# Mutating a minibinder against a Methanosarcina DUF1579 protein

The binder covers a strongly acidic surface on its target, a DUF1579 domain-containing protein from Methanosarcina. Aspartates and glutamates from loops, strands and a helix surround a patch of aromatic and other hydrophobic side chains.

Target sequence: MMLYSDVFMQERKVKVMDFTGEWHIYEMEQWDEDYFNMDVQAYIMIEPDNMGHFQFGLVYGDIDGRIVEYADGKRFEFTFEGNEECDHVFGSGWVKIKEKDVLEGEFRFHLGDSSTFLAMRAK

Starting binder, 68 residues: RQPMDFAAVGITEEEVEELIAGGLRRGLDVTQFRASPEYREMVRRYRNPTLRRPVLQRFLRLKKELEQ

Backbone model:
């Protein structure tokens, strides 16, 4: 007989760990690998407190997000703020688990362009 | 293809092409290109990150093609 606390802990463990960690971006709709890896290997880091950060190209952004439940699964939806060379940039985005260890998502820059992306869990 | 109209931000396609070609002729890598006076003047004059992303992508694509 499984204790109620054991079931609860299993569900919370899975929920907390779905998005958390470092994910290496390997494809973007708008930009190619030579561009998005030009400074560092492109990544998105999502922390257990739903904060995080990312880098691709010359962009650095701090993430503030939350998990939102949909009929077909959950998404981590976020806003971001950061810089690109000498300019402040900000916008929004989202990720969802496409399959085991693969994220799909999108970055949307305020008054700018956007791109979808794919990322693989670093570890 | 250019995803944006450079003329809308006050820079011509010819200016962008010459900026890139100048860096390539000098054999600059992308770090040196971004440090060049011509690139820095573009950044100072055109404070629009959307413009710079396609410029950098095109530089990198063309440099890779020249090295291959």
């Amino acid at each position: 007989m499984m204790l109620y606390s054991d079931v609860f802990m299993q569900e919370r463990k899975v929920k907390v760990m779905d998005f958390t960690g470092e994910w290496h971006i390997y494809e973007m709709e708008q930009w190619d690998e030579d561009y998005f890896n030009m400074d560092v290997q492109a990544y998105i880091m999502i922390e257990p407190d739903n904060m995080g950060h990312f880098q691709f190209g010359l962009v650095y952004g701090d993430i503030d997000g939350r998990i939102v439940e949909y009929a077909d699964g959950k998404r981590f939806e976020f806003t971001f703020e950061g810089n690109e060379e000498c300019d402040h940039v900000f916008g929004s985005g989202w990720v969802k688990i496409k399959e085991k260890d693969v994220l799909e998502g999108e970055f949307r820059f305020h008054l700018g362009d956007s791109s979808t992306f794919l990322a693989m869990r670093a570890k | 293809r250019q995803p944006m109209d450079f003329a809308a931000v006050g820079i011509t396609e010819e200016e962008v092409e010459e900026l890139i070609a100048g860096g390539l002729r000098r054999g600059l890598d992308v770090t040196q290109f971004r440090a060049s006076p011509e690139y820095r003047e573009m950044v100072r004059r055109y404070r629009n990150p959307t413009l710079r992303r396609p410029v950098l992508q095109r530089f990198l694509r063309l440099k890779k093609e020249l090295e291959q």

The binder's fourth helix supplies most of the starting interface, lying across target W31, Y35 and F109. Every mutation is in the binder, and each mutant is compared with the working design, the best one so far. All structures and binding outcomes here are computed, not measured.

## 1. R34→P

Does the R34→P mutant lose or gain predicted affinity relative to the starting design?

Prediction: It loses a great deal. In the binder's second helix, R34 rests against target L58 and forms a salt bridge with target E85. The mutant has no reliable bound model. Proline cannot supply that charge and may also distort the helix.

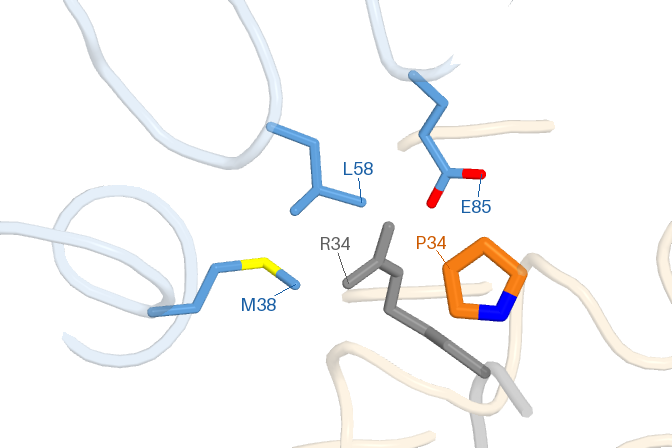
R34→P near target M38, L58 and E85, with the old side chain gray, the new one orange and target residues blue. The close-ups each come from a single predicted structure, whose polar contacts are dashed; the text counts only contacts that most of the models share.

## 2. Y39→L

How would Y39→L change the modelled interaction with the target?

Prediction: It would weaken it greatly. Y39, in the binder's third helix, touches and hydrogen-bonds to target E85. With leucine, no convincing complex emerges. The missing hydroxyl may be responsible, or the ring may help support the binder's fold.

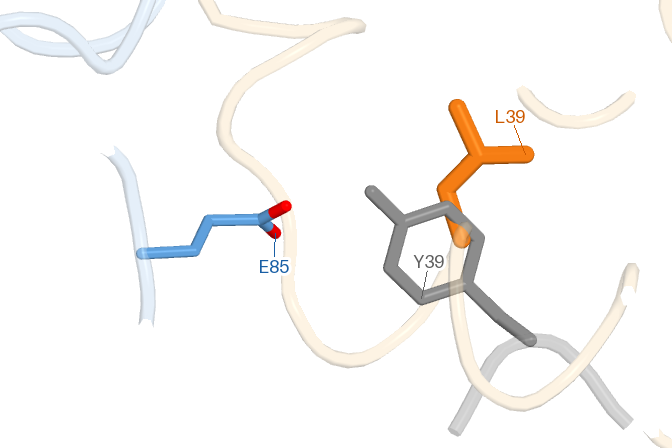
Y39→L beside target E85, with the mutant laid onto the earlier pose.

## 3. Q57→N

Would Q57→N be expected to make the binder hold the target any differently?

Prediction: Yes, more strongly. At this fourth-helix position, both amides lie against target W31, D32 and Y35 and hydrogen-bond to the D32 backbone. The shorter asparagine may be easier to hold in place, but the contacts do not explain the gain. Q57→N enters the working design.

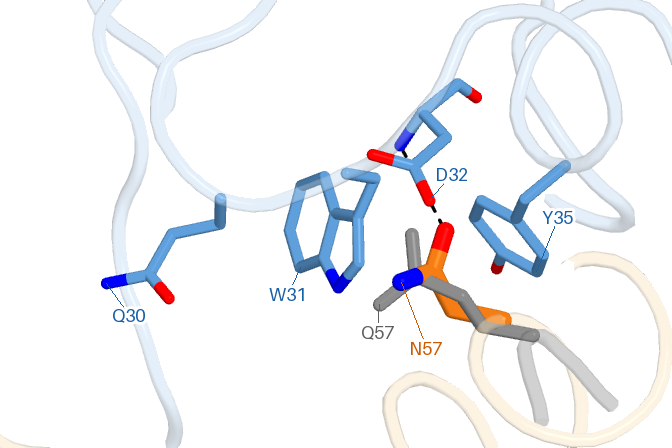
Q57→N among target Q30, W31, D32 and Y35.

## 4. R1→Q and R61→E

What is the computed consequence of combining R1→Q with R61→E?

Prediction: Greatly reduced binding. The binder's terminal R1 leans on target E29, whereas glutamine only grazes target D32. In the fourth helix, R61→E replaces a salt bridge to D32 with a nearby like charge. Repulsion plausibly outweighs a new hydrogen bond from binder N57 to D32, though either mutation could contribute.

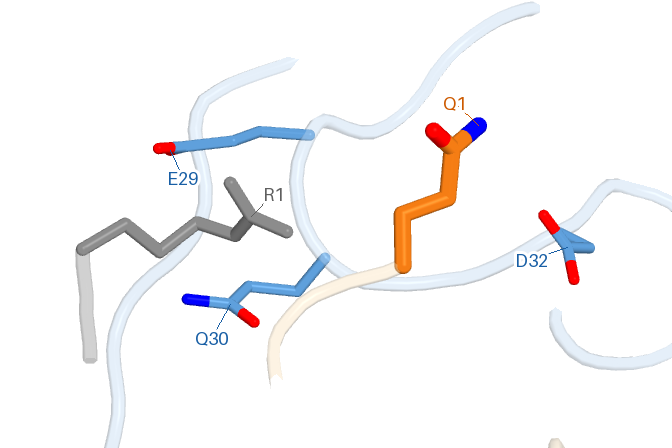
R1→Q near target E29, Q30 and D32, with the old binder laid onto the new pose.

## 5. R1→D and R52→E

Is the mutant carrying R1→D and R52→E expected to gain or lose affinity?

Prediction: It loses affinity. Binder position 1 leaves target E29 and finds no lasting partner. Binder R52, in the fourth helix, forms salt bridges with target E85 and D87, while glutamate puts negative charge beside D87. Both acids seem poorly matched to this surface, but their effects cannot be separated.

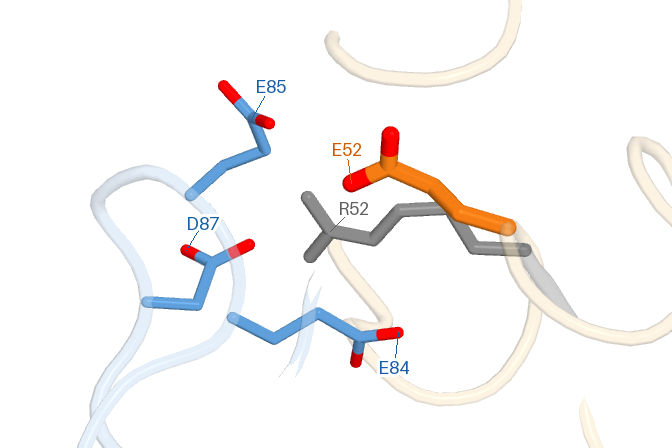
R52→E beside target E84, E85 and D87.

## 6. R53→E

True or false: R53→E changes predicted binding very little?

Prediction: False; binding deteriorates sharply. From the fourth helix, binder R53 lies against target W31, Y35 and F109 and pairs its charge with target E84 and D113. Arginine suits this mixture of rings and acids. Glutamate probably repels those acids, and the mutant cannot be placed with confidence.

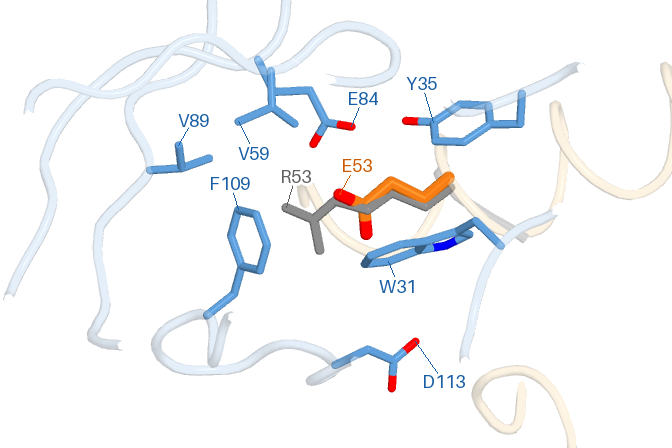
R53→E amid target W31, Y35, E84, F109 and D113.

## 7. R34→A

Relative to the working design, does R34→A lose or gain computed affinity?

Prediction: It loses affinity. Alanine gives up the contact with target L58 and the salt bridge to target E85, which it only brushes. Since alanine suits helices, the loss suggests that the arginine side chain itself matters.

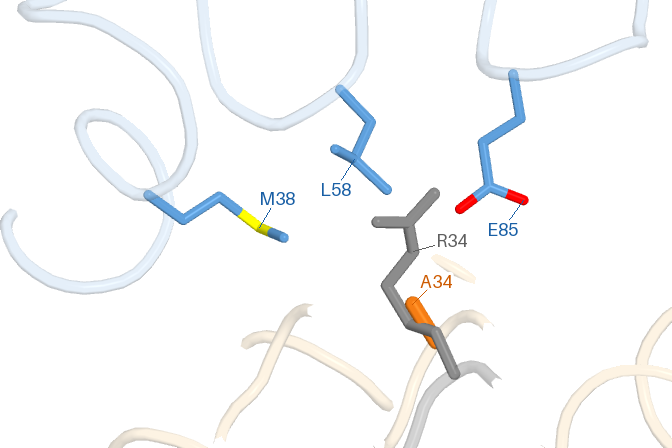
R34→A near target M38, L58 and E85.

## 8. Q2→R

How would Q2→R alter the predicted interaction?

Prediction: It would strengthen it. In the binder's terminal loop, glutamine skims target Q30, while arginine lightly touches target G112, D113 and S114. Such faint contacts explain little, though added positive charge may favor the acidic surface. Q2→R joins Q57→N in the working design.

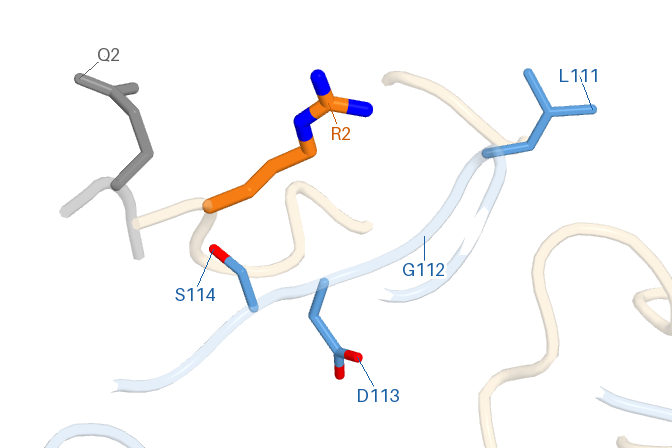
Q2→R near target G112, D113 and S114, with the old binder laid onto the new pose.

## 9. R53→I

Would the R53→I mutant be expected to bind any differently from the working design?

Prediction: Yes, far more weakly. Isoleucine still meets target W31, Y35 and F109 but loses the salt bridges to target E84 and D113. Elsewhere, binder T50 gains contact with F109, and binder R47 loses its bridge to target D87. Hydrophobic contact alone apparently cannot replace arginine here.

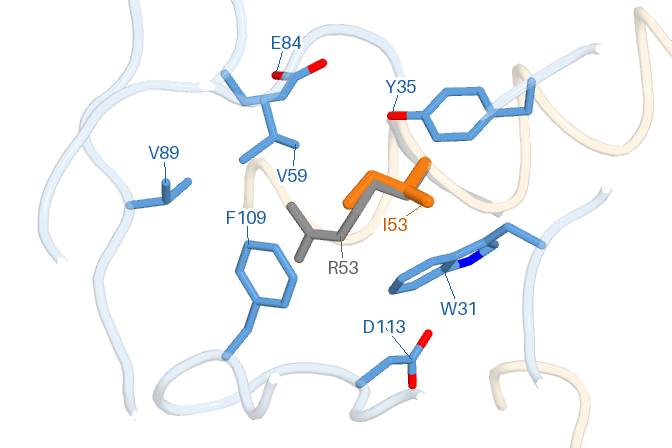
R53→I amid target W31, Y35, E84, F109 and D113.

## 10. N57→Q

What does N57→Q mean for modelled binding?

Prediction: Reduced binding. The restored glutamine keeps the contacts with target W31 and Y35 and the hydrogen bond to the target D32 backbone, and also presses against D32. Binder Y39 regains its hydrogen bond to target E85, while binder R52 loses packing against target E84 and E85. These mixed changes offer no clear cause, but the outcome agrees with mutant 3.

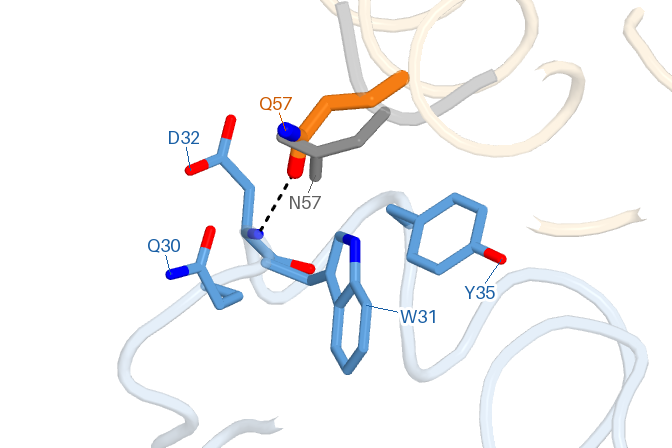
N57→Q among target Q30, W31, D32 and Y35.

## 11. R53→I and L56→F

True or false: R53→I with L56→F leaves computed binding nearly unchanged?

Prediction: False; binding deteriorates greatly. Binder R53 and L56, a helical turn apart, both touch target Y35, and replacing them yields no dependable complex. R53→I alone causes a large predicted loss, so phenylalanine evidently fails to rescue it. Its own effect remains unknown.

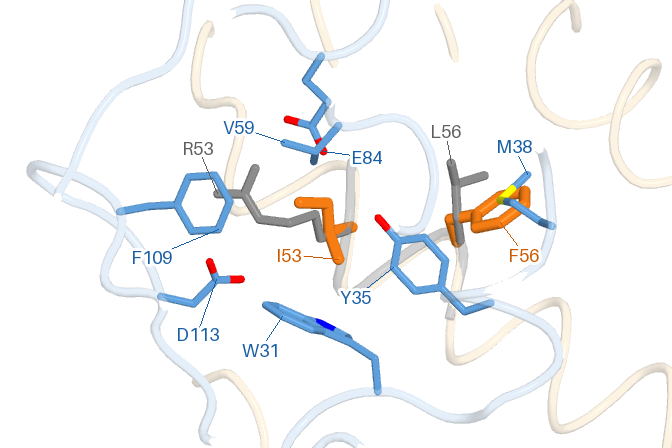
R53→I and L56→F near target W31, Y35, M38 and E84, with the mutant laid onto the earlier pose.

## 12. R1→E

What would R1→E do to the modelled interaction?

Prediction: It would weaken it. In the working design, binder R1 now forms a salt bridge with target E29. Glutamate sets a like charge beside that residue instead, probably turning attraction into repulsion. Even the end of the chain seems sensitive to the target's charge.

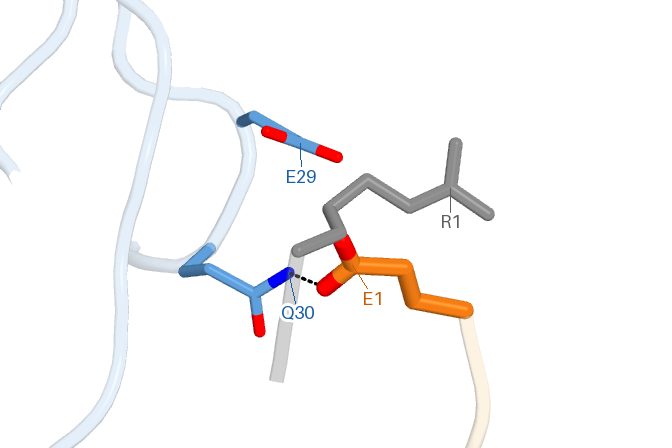
R1→E beside target E29 and Q30, with the old binder laid onto the new pose.

## 13. R53→N and L60→V

Does pairing R53→N with L60→V lower or raise predicted affinity?

Prediction: It lowers it greatly. Asparagine lacks the reach and charge with which binder R53 engages target E84 and D113. Valine shortens L60, which covers target D34, Y35 and M38 from the fourth helix. No trustworthy bound arrangement emerges, and the loss cannot be divided between the mutations.

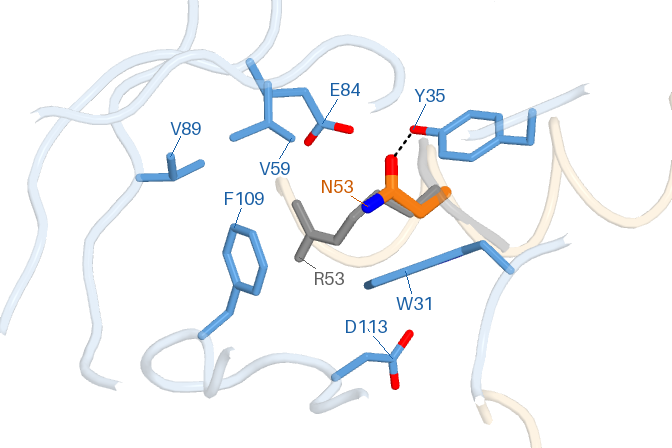
R53→N amid target W31, Y35, E84, F109 and D113.

## 14. T50→S and P54→Y

How would T50→S with P54→Y change the computed interaction?

Prediction: It would strengthen it greatly. Both positions lie in the fourth helix. Threonine only grazes target E84 and D87, whereas serine hydrogen-bonds to target D113. Proline brushes target W31 and D113, while tyrosine makes no consistent contact.

Elsewhere, binder R1 gains hydrogen bonds to the backbone of target E29 and Q30, although binder R47 loses its bridge to target D87 and binder R52 loses some packing. Serine's bond may help, and removing proline may steady the helix, but neither is tested alone. Both mutations enter the working design.

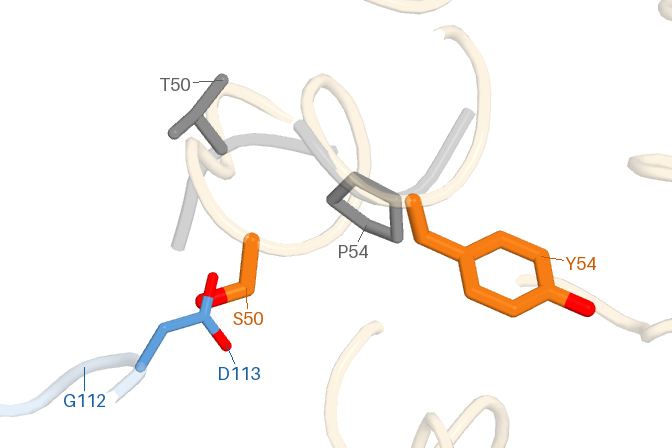
T50→S and P54→Y near target G112 and D113, with the old binder laid onto the new pose.

## 15. R53→Q and L56→K

Would a mutant with R53→Q and L56→K be predicted to bind differently?

Prediction: Yes, much more weakly. Glutamine cannot reproduce binder R53's salt bridges to target E84 and D113, and lysine puts charge where binder L56 meets target Y35. The binder's placement becomes uncertain. A positive charge one turn away apparently does not compensate for the arginine, and may carry its own cost.

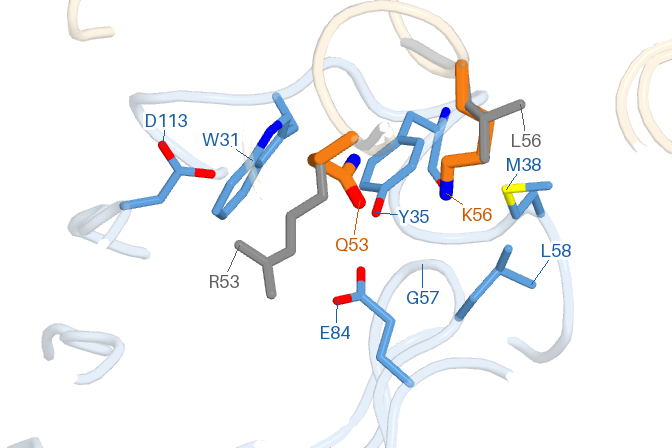
R53→Q and L56→K near target W31, Y35, E84 and D113, with the mutant laid onto the earlier pose.

## 16. R52→Y

What is the expected binding consequence of R52→Y?

Prediction: Essentially unaltered binding. Tyrosine gives up the salt bridges to target E85 and D87 but lies against both and hydrogen-bonds to D87. Binder R47 also recovers its bridge to D87, and binder Y39 and P49 gain packing contacts. These exchanges may balance out. The working design keeps R52.

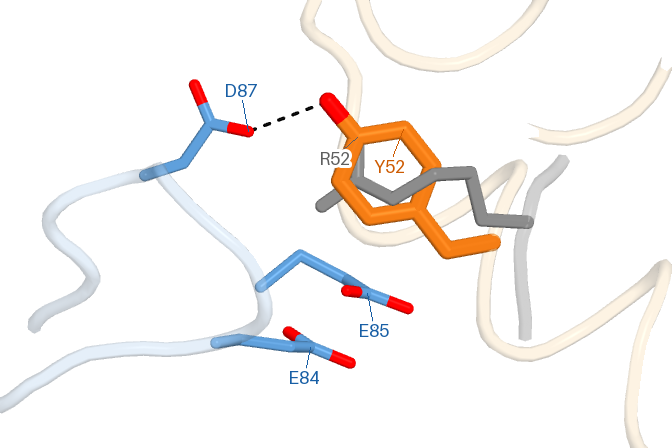
R52→Y beside target E84, E85 and D87.

## 17. L56→S and L60→V

Does the mutant with L56→S and L60→V gain or lose modelled affinity?

Prediction: It loses affinity. Serine still touches target Y35, but valine retains only target D34, losing Y35 and M38. Binder R53 also loses contact with Y35, and binder R52 its bridge to target E85. Together, the smaller side chains probably cover the hydrophobic patch less well.

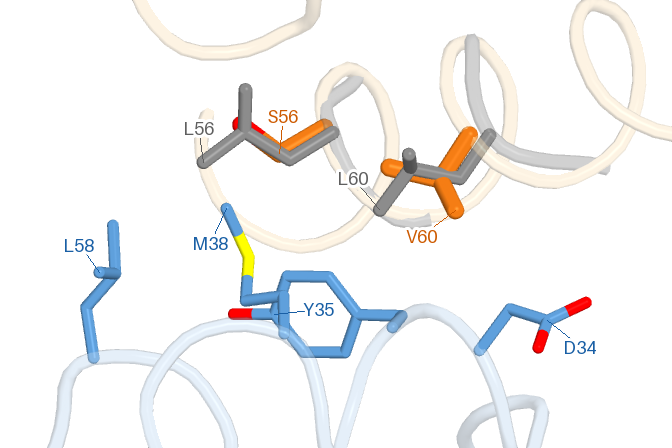
L56→S and L60→V near target D34, Y35, M38 and L58.

## 18. R34→A and R53→E

True or false: R34→A with R53→E has little effect on predicted binding?

Prediction: False; binding deteriorates severely. The mutant lacks the arginines that pair with target E85, E84 and D113, and it has no credible bound model. Each mutation is also unfavorable alone, consistent with lost charge pairing.

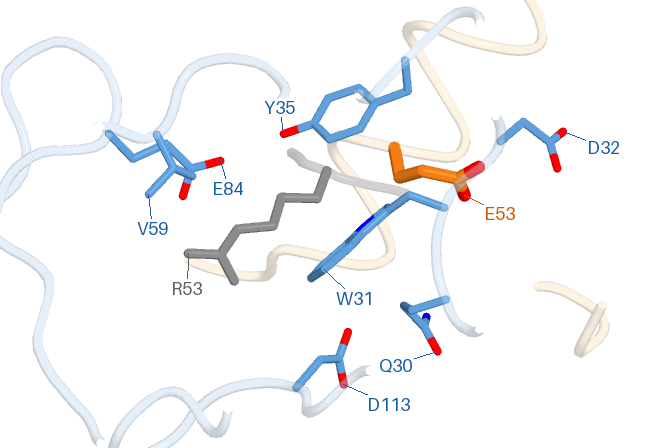
R53→E near target W31, Y35, E84 and D113.

## What the predictions favor

The best design is mutant 14, which carries Q2→R, T50→S, P54→Y and Q57→N. Its interface is confidently modelled, and its predicted binding is far better than that of the starting design.

Final sequence: RRPMDFAAVGITEEEVEELIAGGLRRGLDVTQFRASPEYREMVRRYRNPSLRRYVLNRFLRLKKELEQ

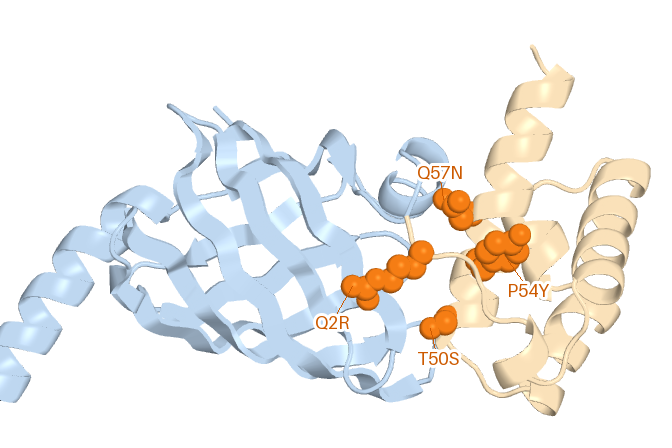
The final complex, with the target pale blue, the binder pale orange and side chains that differ from the start as orange spheres.

Above all, the predictions favor arginine at binder position 53, where it spans target W31, Y35 and F109 and pairs with target E84 and D113. They also favor binder R34 facing target E85, arginines at positions 1 and 2, and asparagine over glutamine at 57. Binder S50 and Y54 are supported as a pair, as are the leucines at 56 and 60 over target Y35. Position 52 accepts either arginine or tyrosine, while binder R61 and K64 supply salt bridges to target D32 and D34, though neither is tested alone.

The predictions argue against acids facing this acidic surface, proline at binder position 34, leucine in place of binder Y39, and shrinking the leucines at 56 and 60 together. Every mutant that replaces R53 shows a large predicted loss of binding.